# Side-chain swaps in a nanobody against a winged helix-turn-helix protein

The target was a winged helix-turn-helix domain-containing protein from Micrococcaceae.

Target sequence: MSNILMNRTRSQIVRFLLKNGPSTCGEIGAELQASTSTIRRQLNFLGNAGLVQRASNQFTASPENVQRQTDDFAATFHCPVMQQDGLAPMN

Starting nanobody (VHH), numbered sequentially along the chain: EVQLVESGGGLVQAGGSLRLSCAASGFTISSYKTYWYRQAPGKEREWVAAITESGTTYYADSVKGRFTISRDNSKNTVYLQMNSLKPEDTAVYYCNVRGLDRGGRLVDYWGQGTQVTVSS

Modelled complex:
């Protein structure tokens, strides 16, 4: 299982959007020195993964969903939840 | 000469309001997207609001419902109306204009900033 953010271009796009706010495909391409077609393809991947949202021609990144994606990936290396074997419930 | 000048900052009590102005000279402000950013001491600069060339607006979650960005093309000026101010809104506020010119080159103009201080 690979993390979608392990791609350099995708991680650059997400960092750019988190820092700079809503941006067009052309603005992202100019900043990253990449073609509009390359940027749009990566934005489609990021959108399908829920990390980027499109409204009209502007794209934004979700800090919460980026954090969730990172946490979910780290959890694939975690042991099963057995730490509360027989313990009282939290509430 | 391209210039962005922010004004309207100051000291205000929590719950109060301020209106910031970003006056542009040397270019037509509606030709590009205008952003407001802020930077609190010891923190990285963050975007808070944007208005597009066509007038569509965007807000960071932390300011939605409290801040309103607007533009007056006749005055070549973008405004940020800040209501229900909190101490956490204390920062230097910067106006930034960003977009692509006719040659596809990135335009990225910044003002010098205006201080907003919200006391409790």

All structures and binding outcomes described here were predicted computationally, and none was measured.

## 1. Thr52Glu/Leu106Pro

Computed against the starting design, which served as the baseline, Thr52Glu/Leu106Pro was strongly negative for binding. The binder's Thr52, in CDR2, had rested against target Gln58, while Leu106, in CDR3, had grazed the target helix bearing Glu27, Ala30 and Glu31. The mutant could not be placed reliably on the target. Either the added charge or proline's backbone constraint could have been responsible.

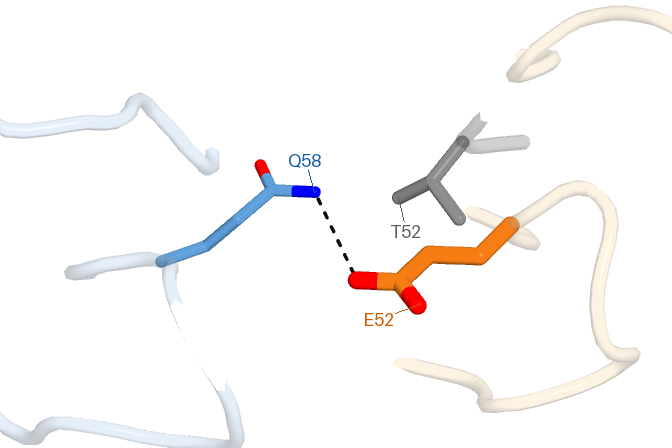
Thr52Glu beside target Gln58, with the old side chain in gray, the new one in orange and target residues in blue. Throughout, dashed lines are the polar contacts of just the one model drawn; the description keeps to bonds found in a majority of the models.

## 2. Tyr35Arg/Tyr58His

With Tyr35Arg/Tyr58His, recognition of the target was predicted to continue essentially unaltered. In CDR1, Tyr35 had lain against target Pro22 and hydrogen-bonded to its backbone. Arginine kept that bond, added others to target Ser23 and the Asn20 backbone, and formed a salt bridge with target Glu27.

In CDR2, histidine preserved Tyr58's packing against target Pro22 and Gln58 but lost its hydrogen bond to the target's Ala55 backbone. Binder Lys33, Tyr37 and Leu100 also gave up contacts, so gains and losses may have cancelled. Neither swap was retained.

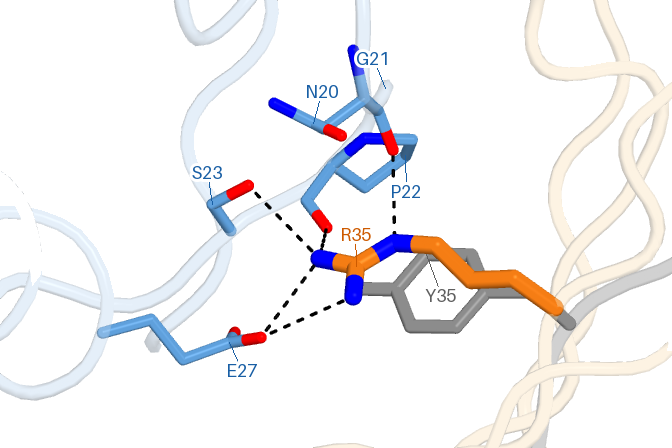
Tyr35Arg with target Asn20, Pro22, Ser23 and Glu27.

## 3. Tyr35Phe/Ala50Val

Introducing Tyr35Phe/Ala50Val decreased the binder's predicted affinity. Without the hydroxyl, Phe35 could not hydrogen-bond to the backbone of target Pro22 and only skimmed this residue and Asn20. Val50, in CDR2, still met Pro22 as alanine had. The lost bond or crowding by the branched valine might have explained the decline, but the pair did not separate these effects.

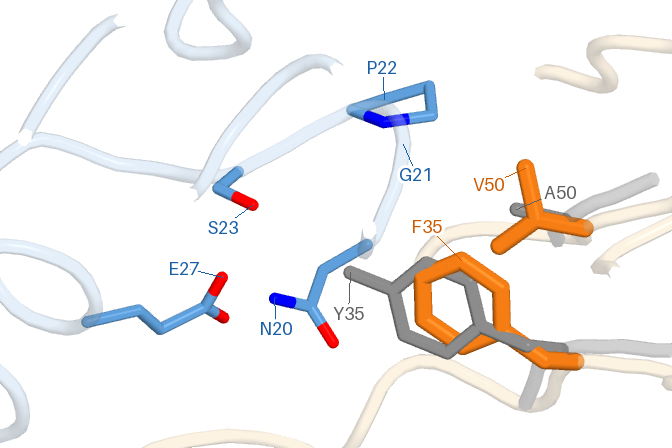
Tyr35Phe/Ala50Val near target Asn20, Gly21 and Pro22.

## 4. Tyr35Asn

Taken alone, Tyr35Asn was predicted to bind about as tightly as the baseline, and it was not adopted. The shorter side chain lost both the hydrogen bond and the packing at target Pro22, leaving a marginal contact with target Asn20. Binder Lys33 and Leu100 also lost packing against target Gln58 and Glu27, respectively. Tyr35's interactions therefore seemed dispensable, making the missing hydroxyl an insufficient explanation for the preceding mutant.

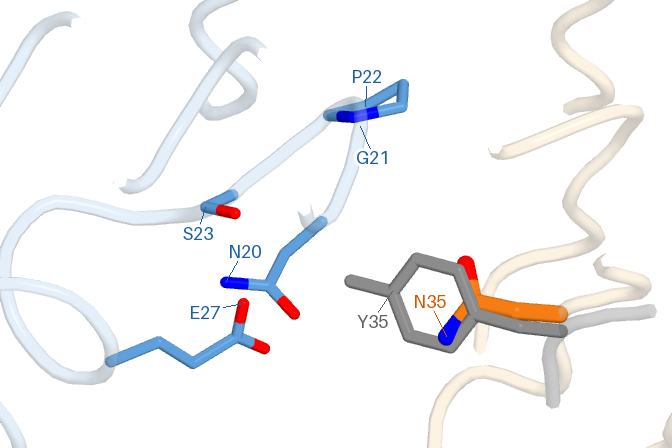
Tyr35Asn near target Asn20 and Pro22.

## 5. Tyr58Ser

Tyr58Ser rendered the binder far less potent in the prediction, with no dependable binding pose. Tyrosine had spanned the target's loop residue Pro22 and strand residue Gln58 while hydrogen-bonding to the Ala55 backbone. Serine has a hydroxyl but neither the reach nor the flat surface of a ring. Since histidine had been tolerated here alongside Tyr35Arg, the ring probably mattered more than the hydrogen bond.

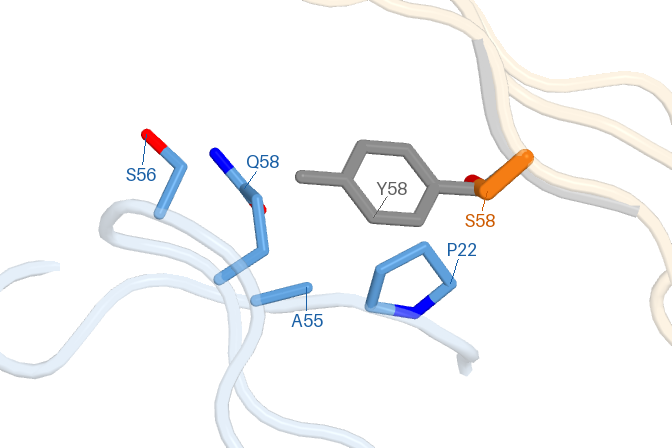
Tyr58Ser laid onto the earlier design's pose, with target Pro22, Ala55, Ser56 and Gln58.

## 6. Thr52Pro/Tyr58His

Thr52Pro/Tyr58His greatly weakened modelled binding, and no convincing complex emerged. Both CDR2 residues had contacted target Gln58. Proline might have distorted the loop, although histidine could also have been costly without the accompanying Arg35 of mutant 2.

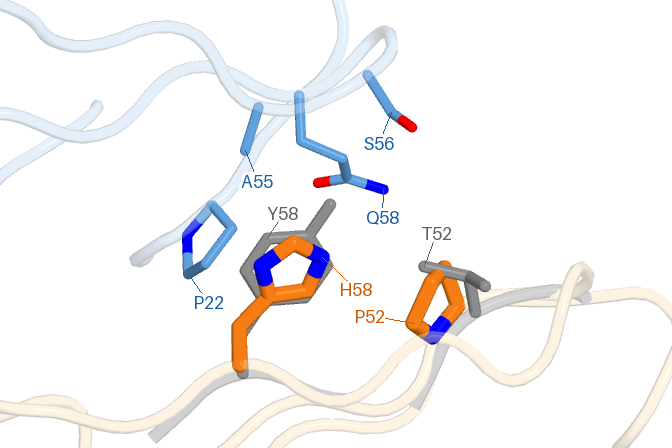
Thr52Pro/Tyr58His with target Pro22, Ala55, Ser56 and Gln58.

## 7. Tyr58Asn/Arg98Pro

Relative to the baseline, Tyr58Asn/Arg98Pro was computed to be strongly negative for binding. Asparagine removed the ring that had covered target Pro22 and Gln58, while proline replaced a long CDR3 side chain that had leaned on target Asn20. The mutant had no reliable pose, and either change might have sufficed.

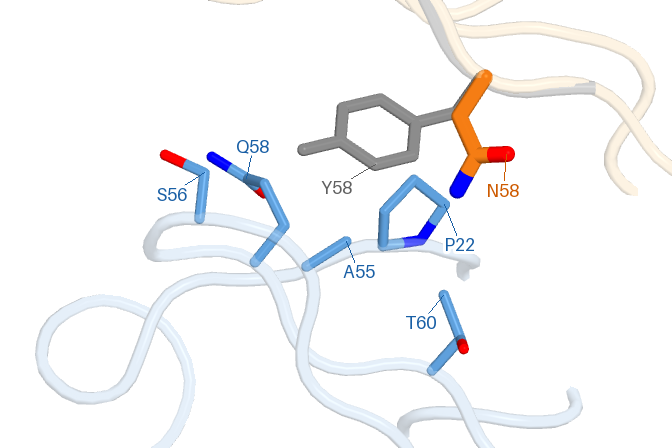
Tyr58Asn laid onto the earlier design's pose, with target Pro22, Ala55, Gln58 and Thr60.

## 8. Arg98Thr

With Arg98Thr, recognition was expected to deteriorate sharply. Arginine's contact with target Asn20, at the end of a helix, had looked modest, yet the threonine mutant could not be positioned with confidence. This single swap suggested that arginine's length, its positive charge near target Glu27, or both were needed.

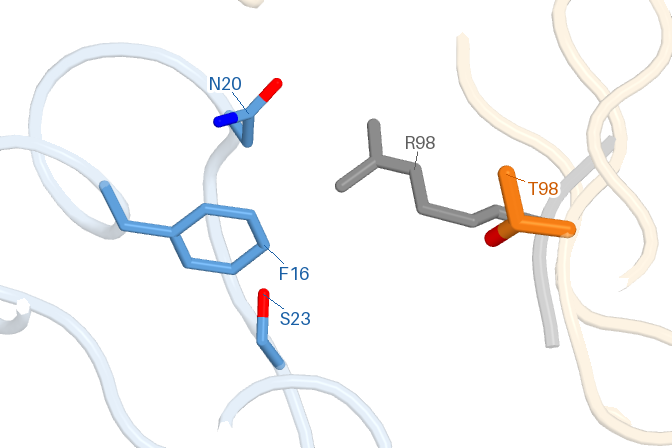
Arg98Thr laid onto the earlier design's pose, with target Phe16, Asn20 and Ser23.

## 9. Lys33Tyr

Introducing Lys33Tyr greatly decreased predicted affinity and left the binding pose unresolved. This CDR1 lysine had formed a salt bridge with target Glu27 while both hydrogen-bonding to and lying against target Gln58. A rigid, neutral tyrosine could not supply the charge pairing and probably fitted this polar site poorly.

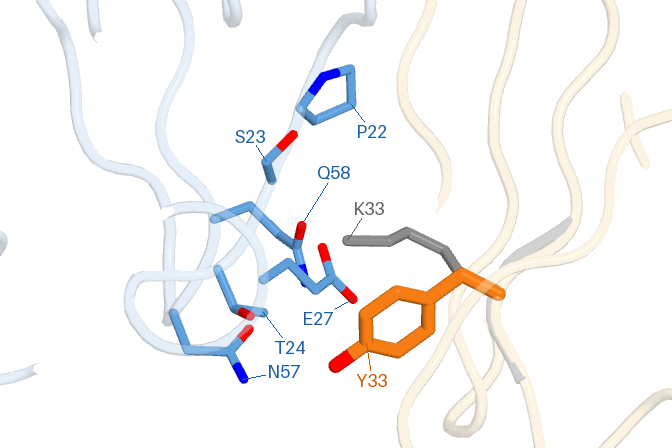
Lys33Tyr laid onto the earlier design's pose, with target Pro22, Glu27 and Gln58.

## 10. Gly99Tyr

On its own, Gly99Tyr was predicted to bind more tightly than the baseline. The CDR3 glycine had only brushed target Glu27, and tyrosine made no persistent target contact, so its own contacts did not explain the gain. Replacing a flexible glycine may have steadied the loop. This mutant became the new baseline.

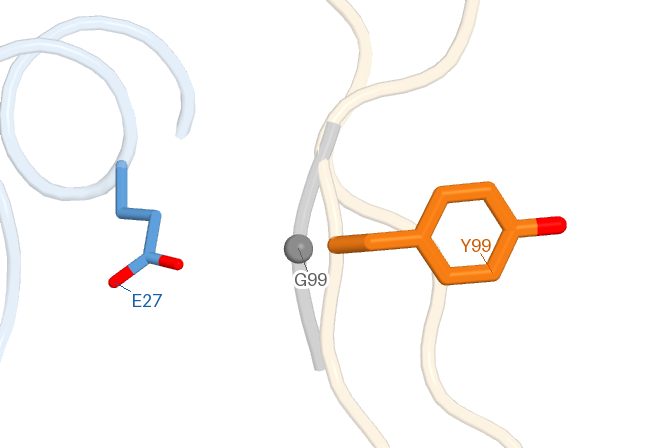
Gly99Tyr near target Glu27.

## 11. Arg98Gln

Arg98Gln rendered the binder much less potent in the model than the Tyr99 baseline. Arg98 had only lightly touched target Asn20 and Glu27 in that design, but its replacement again left no credible pose. Glutamine is polar and fairly long, yet neutral. Together with the threonine result, this suggested a need for arginine's charge or full reach, although a role in supporting CDR3 remained possible.

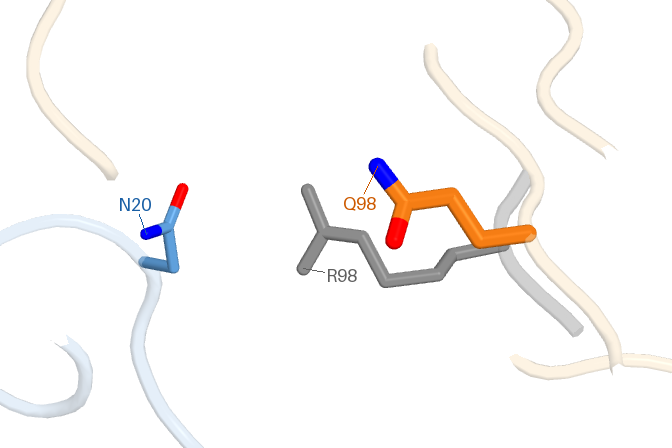
Arg98Gln laid onto the earlier design's pose, with target Asn20.

## 12. Tyr35Ile/Leu100Phe

Tyr35Ile/Leu100Phe left predicted binding about unchanged. Like asparagine before it, Ile35 lost the interactions with target Pro22 and just reached target Asn20. In CDR3, Leu100 had sat against target Gly26 and Glu27, whereas the larger phenylalanine lay along the same helix at Glu27 and Ala30. Binder Arg98 gained a salt bridge to Glu27, but the combination brought no net advantage and was set aside.

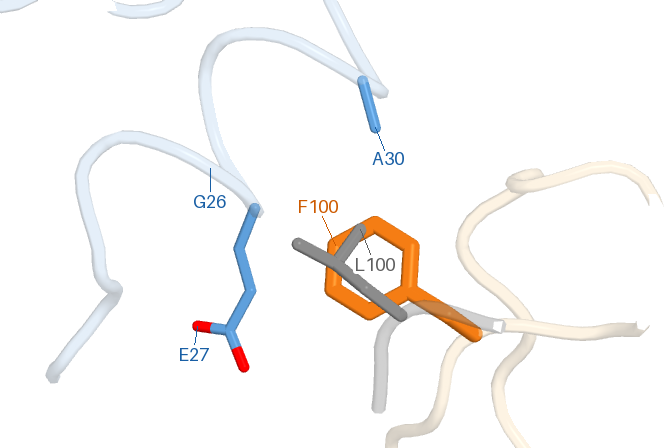
Leu100Phe with target Gly26, Glu27 and Ala30.

## 13. Tyr58Leu/Leu106Pro

Compared with the baseline, Tyr58Leu/Leu106Pro was computed to be negative for binding. Leu58 still covered target Pro22 and Gln58 but lost the baseline's contact with Thr60 and hydrogen bond to Ala55. At binder position 106, contact shifted from target Glu27 to Ala30. In the framework, Tyr37 lost a hydrogen bond to target Asn20, and Trp47 lost its backbone bond to target Lys19. Leucine's bulk may have partly substituted for the ring, but the cost could not be divided between the swaps.

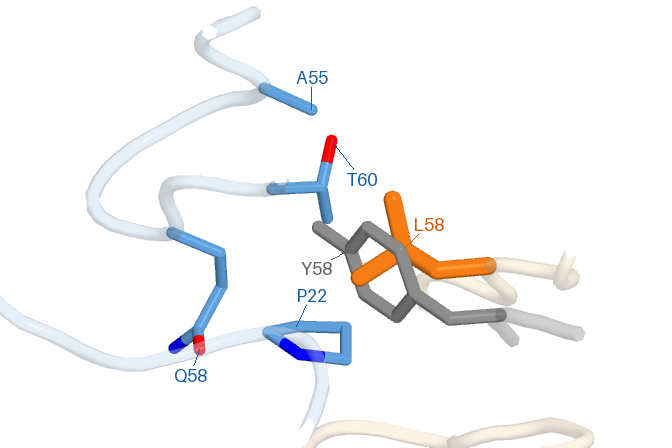
Tyr58Leu with target Pro22, Ala55, Gln58 and Thr60.

## 14. Tyr58Pro/Leu100Tyr

With Tyr58Pro/Leu100Tyr, recognition was predicted to deteriorate severely, and the binder adopted a different pose. Binder position 58 left the target's loop and strands for helical Ala30 and Glu31, while position 100 moved from target Gly26 and Glu27 to Gly21. Losing the Tyr58 ring plausibly released the original arrangement, although Tyr100 could have contributed.

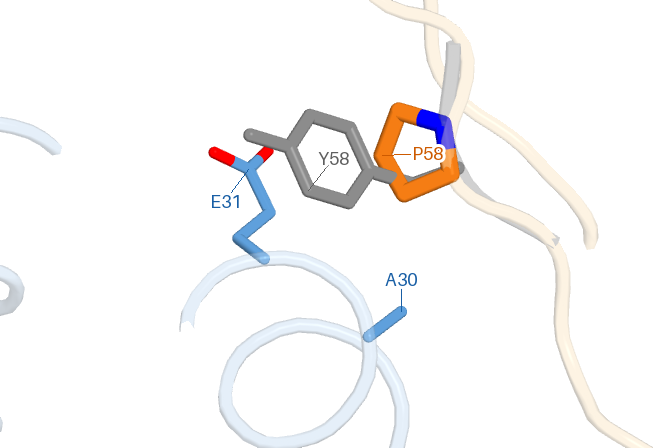
Tyr58Pro with target Ala30 and Glu31, the old binder laid onto the new pose.

## 15. Leu100Thr

Introducing Leu100Thr left expected affinity roughly unchanged, and leucine was kept. The smaller threonine made only glancing contact with target Gly26 and Glu27, and binder Tyr58 lost its hydrogen bond to target Ala55. Neither close packing at position 100 nor that bond therefore appeared essential.

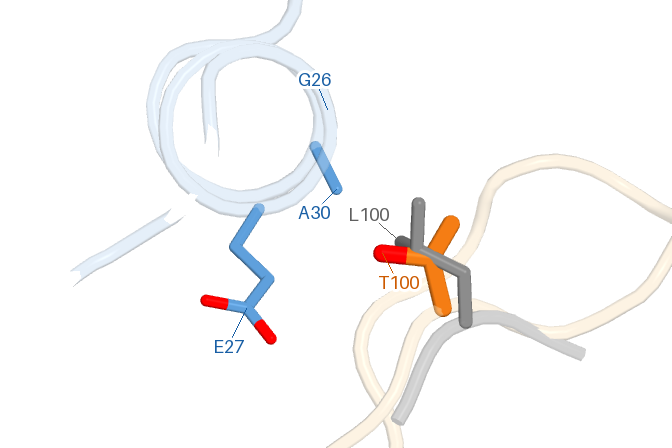
Leu100Thr with target Gly26, Glu27 and Ala30.

## 16. Thr56Ile/Gly104Lys

Taken together, Thr56Ile/Gly104Lys was predicted to bind more tightly than the baseline, and both swaps were kept. In CDR2, Thr56 had made no lasting target contact, while isoleucine just touched target Ser56. In CDR3, Lys104 grazed target Ala30 as glycine had. Elsewhere, binder Leu106 gained hydrophobic contact with target Phe16, and Leu100 lost contact with target Glu27. A subtle repositioning of CDR3 might have helped, but neither swap could be credited individually.

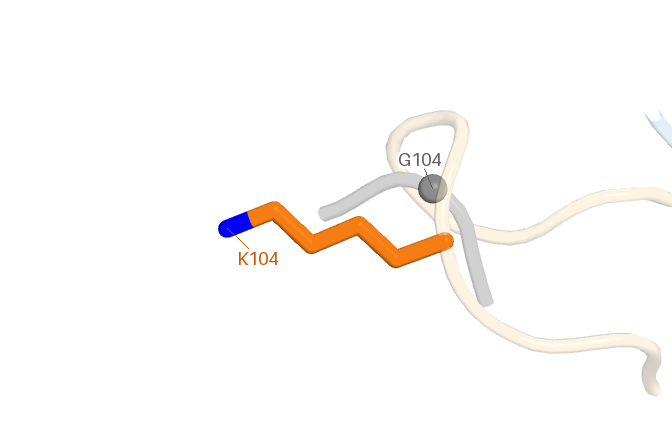
Gly104Lys, with no target residue close enough to be drawn.

## What the predictions favored

The best design carried Thr56Ile/Gly99Tyr/Gly104Lys. It had a confidently modelled interface and was predicted to bind far better than the starting nanobody.

Final sequence: EVQLVESGGGLVQAGGSLRLSCAASGFTISSYKTYWYRQAPGKEREWVAAITESGITYYADSVKGRFTISRDNSKNTVYLQMNSLKPEDTAVYYCNVRYLDRGKRLVDYWGQGTQVTVSS

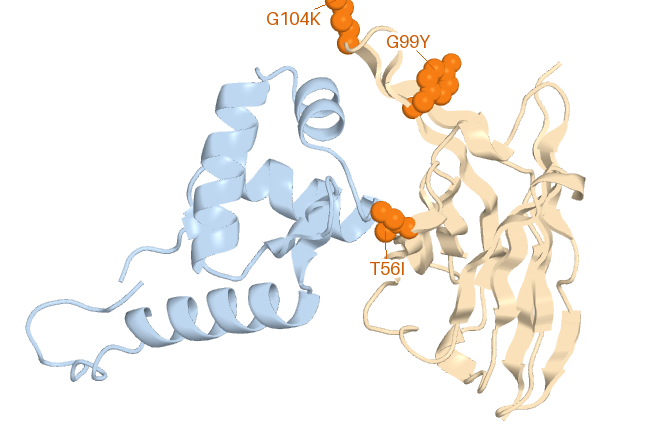
The whole final complex, with the target in pale blue, the binder in pale orange and the Thr56Ile/Gly99Tyr/Gly104Lys side chains as orange spheres.

The predictions favored a binder that wrapped the target's Lys19–Pro22 segment while reaching Glu27 and Gln58. Three binder positions stood out. Position 33 suited a flexible, positive lysine linking target Glu27 and Gln58. Position 58 suited a broad side chain, preferably tyrosine, over target Pro22 and Gln58. Position 98 suited arginine, which in the final design hydrogen-bonded to the target's Asn20 backbone. Binder Tyr37 and Trp47 also engaged target Asn20, and Glu44 paired with target Lys19, but these framework residues were never varied.

Binder positions 35 and 100 were more permissive, and extra polar contacts at position 35 brought no net gain in the combination tried. The predictions argued against small residues at position 58 and against the neutral replacements tested at 33 and 98. They also favored keeping Thr52, Leu106 and a small Ala50, and avoiding new prolines in the binding loops, though this evidence came only from paired swaps. The predicted gains came from keeping the central residues and making peripheral loop swaps, two of which replaced CDR3 glycines.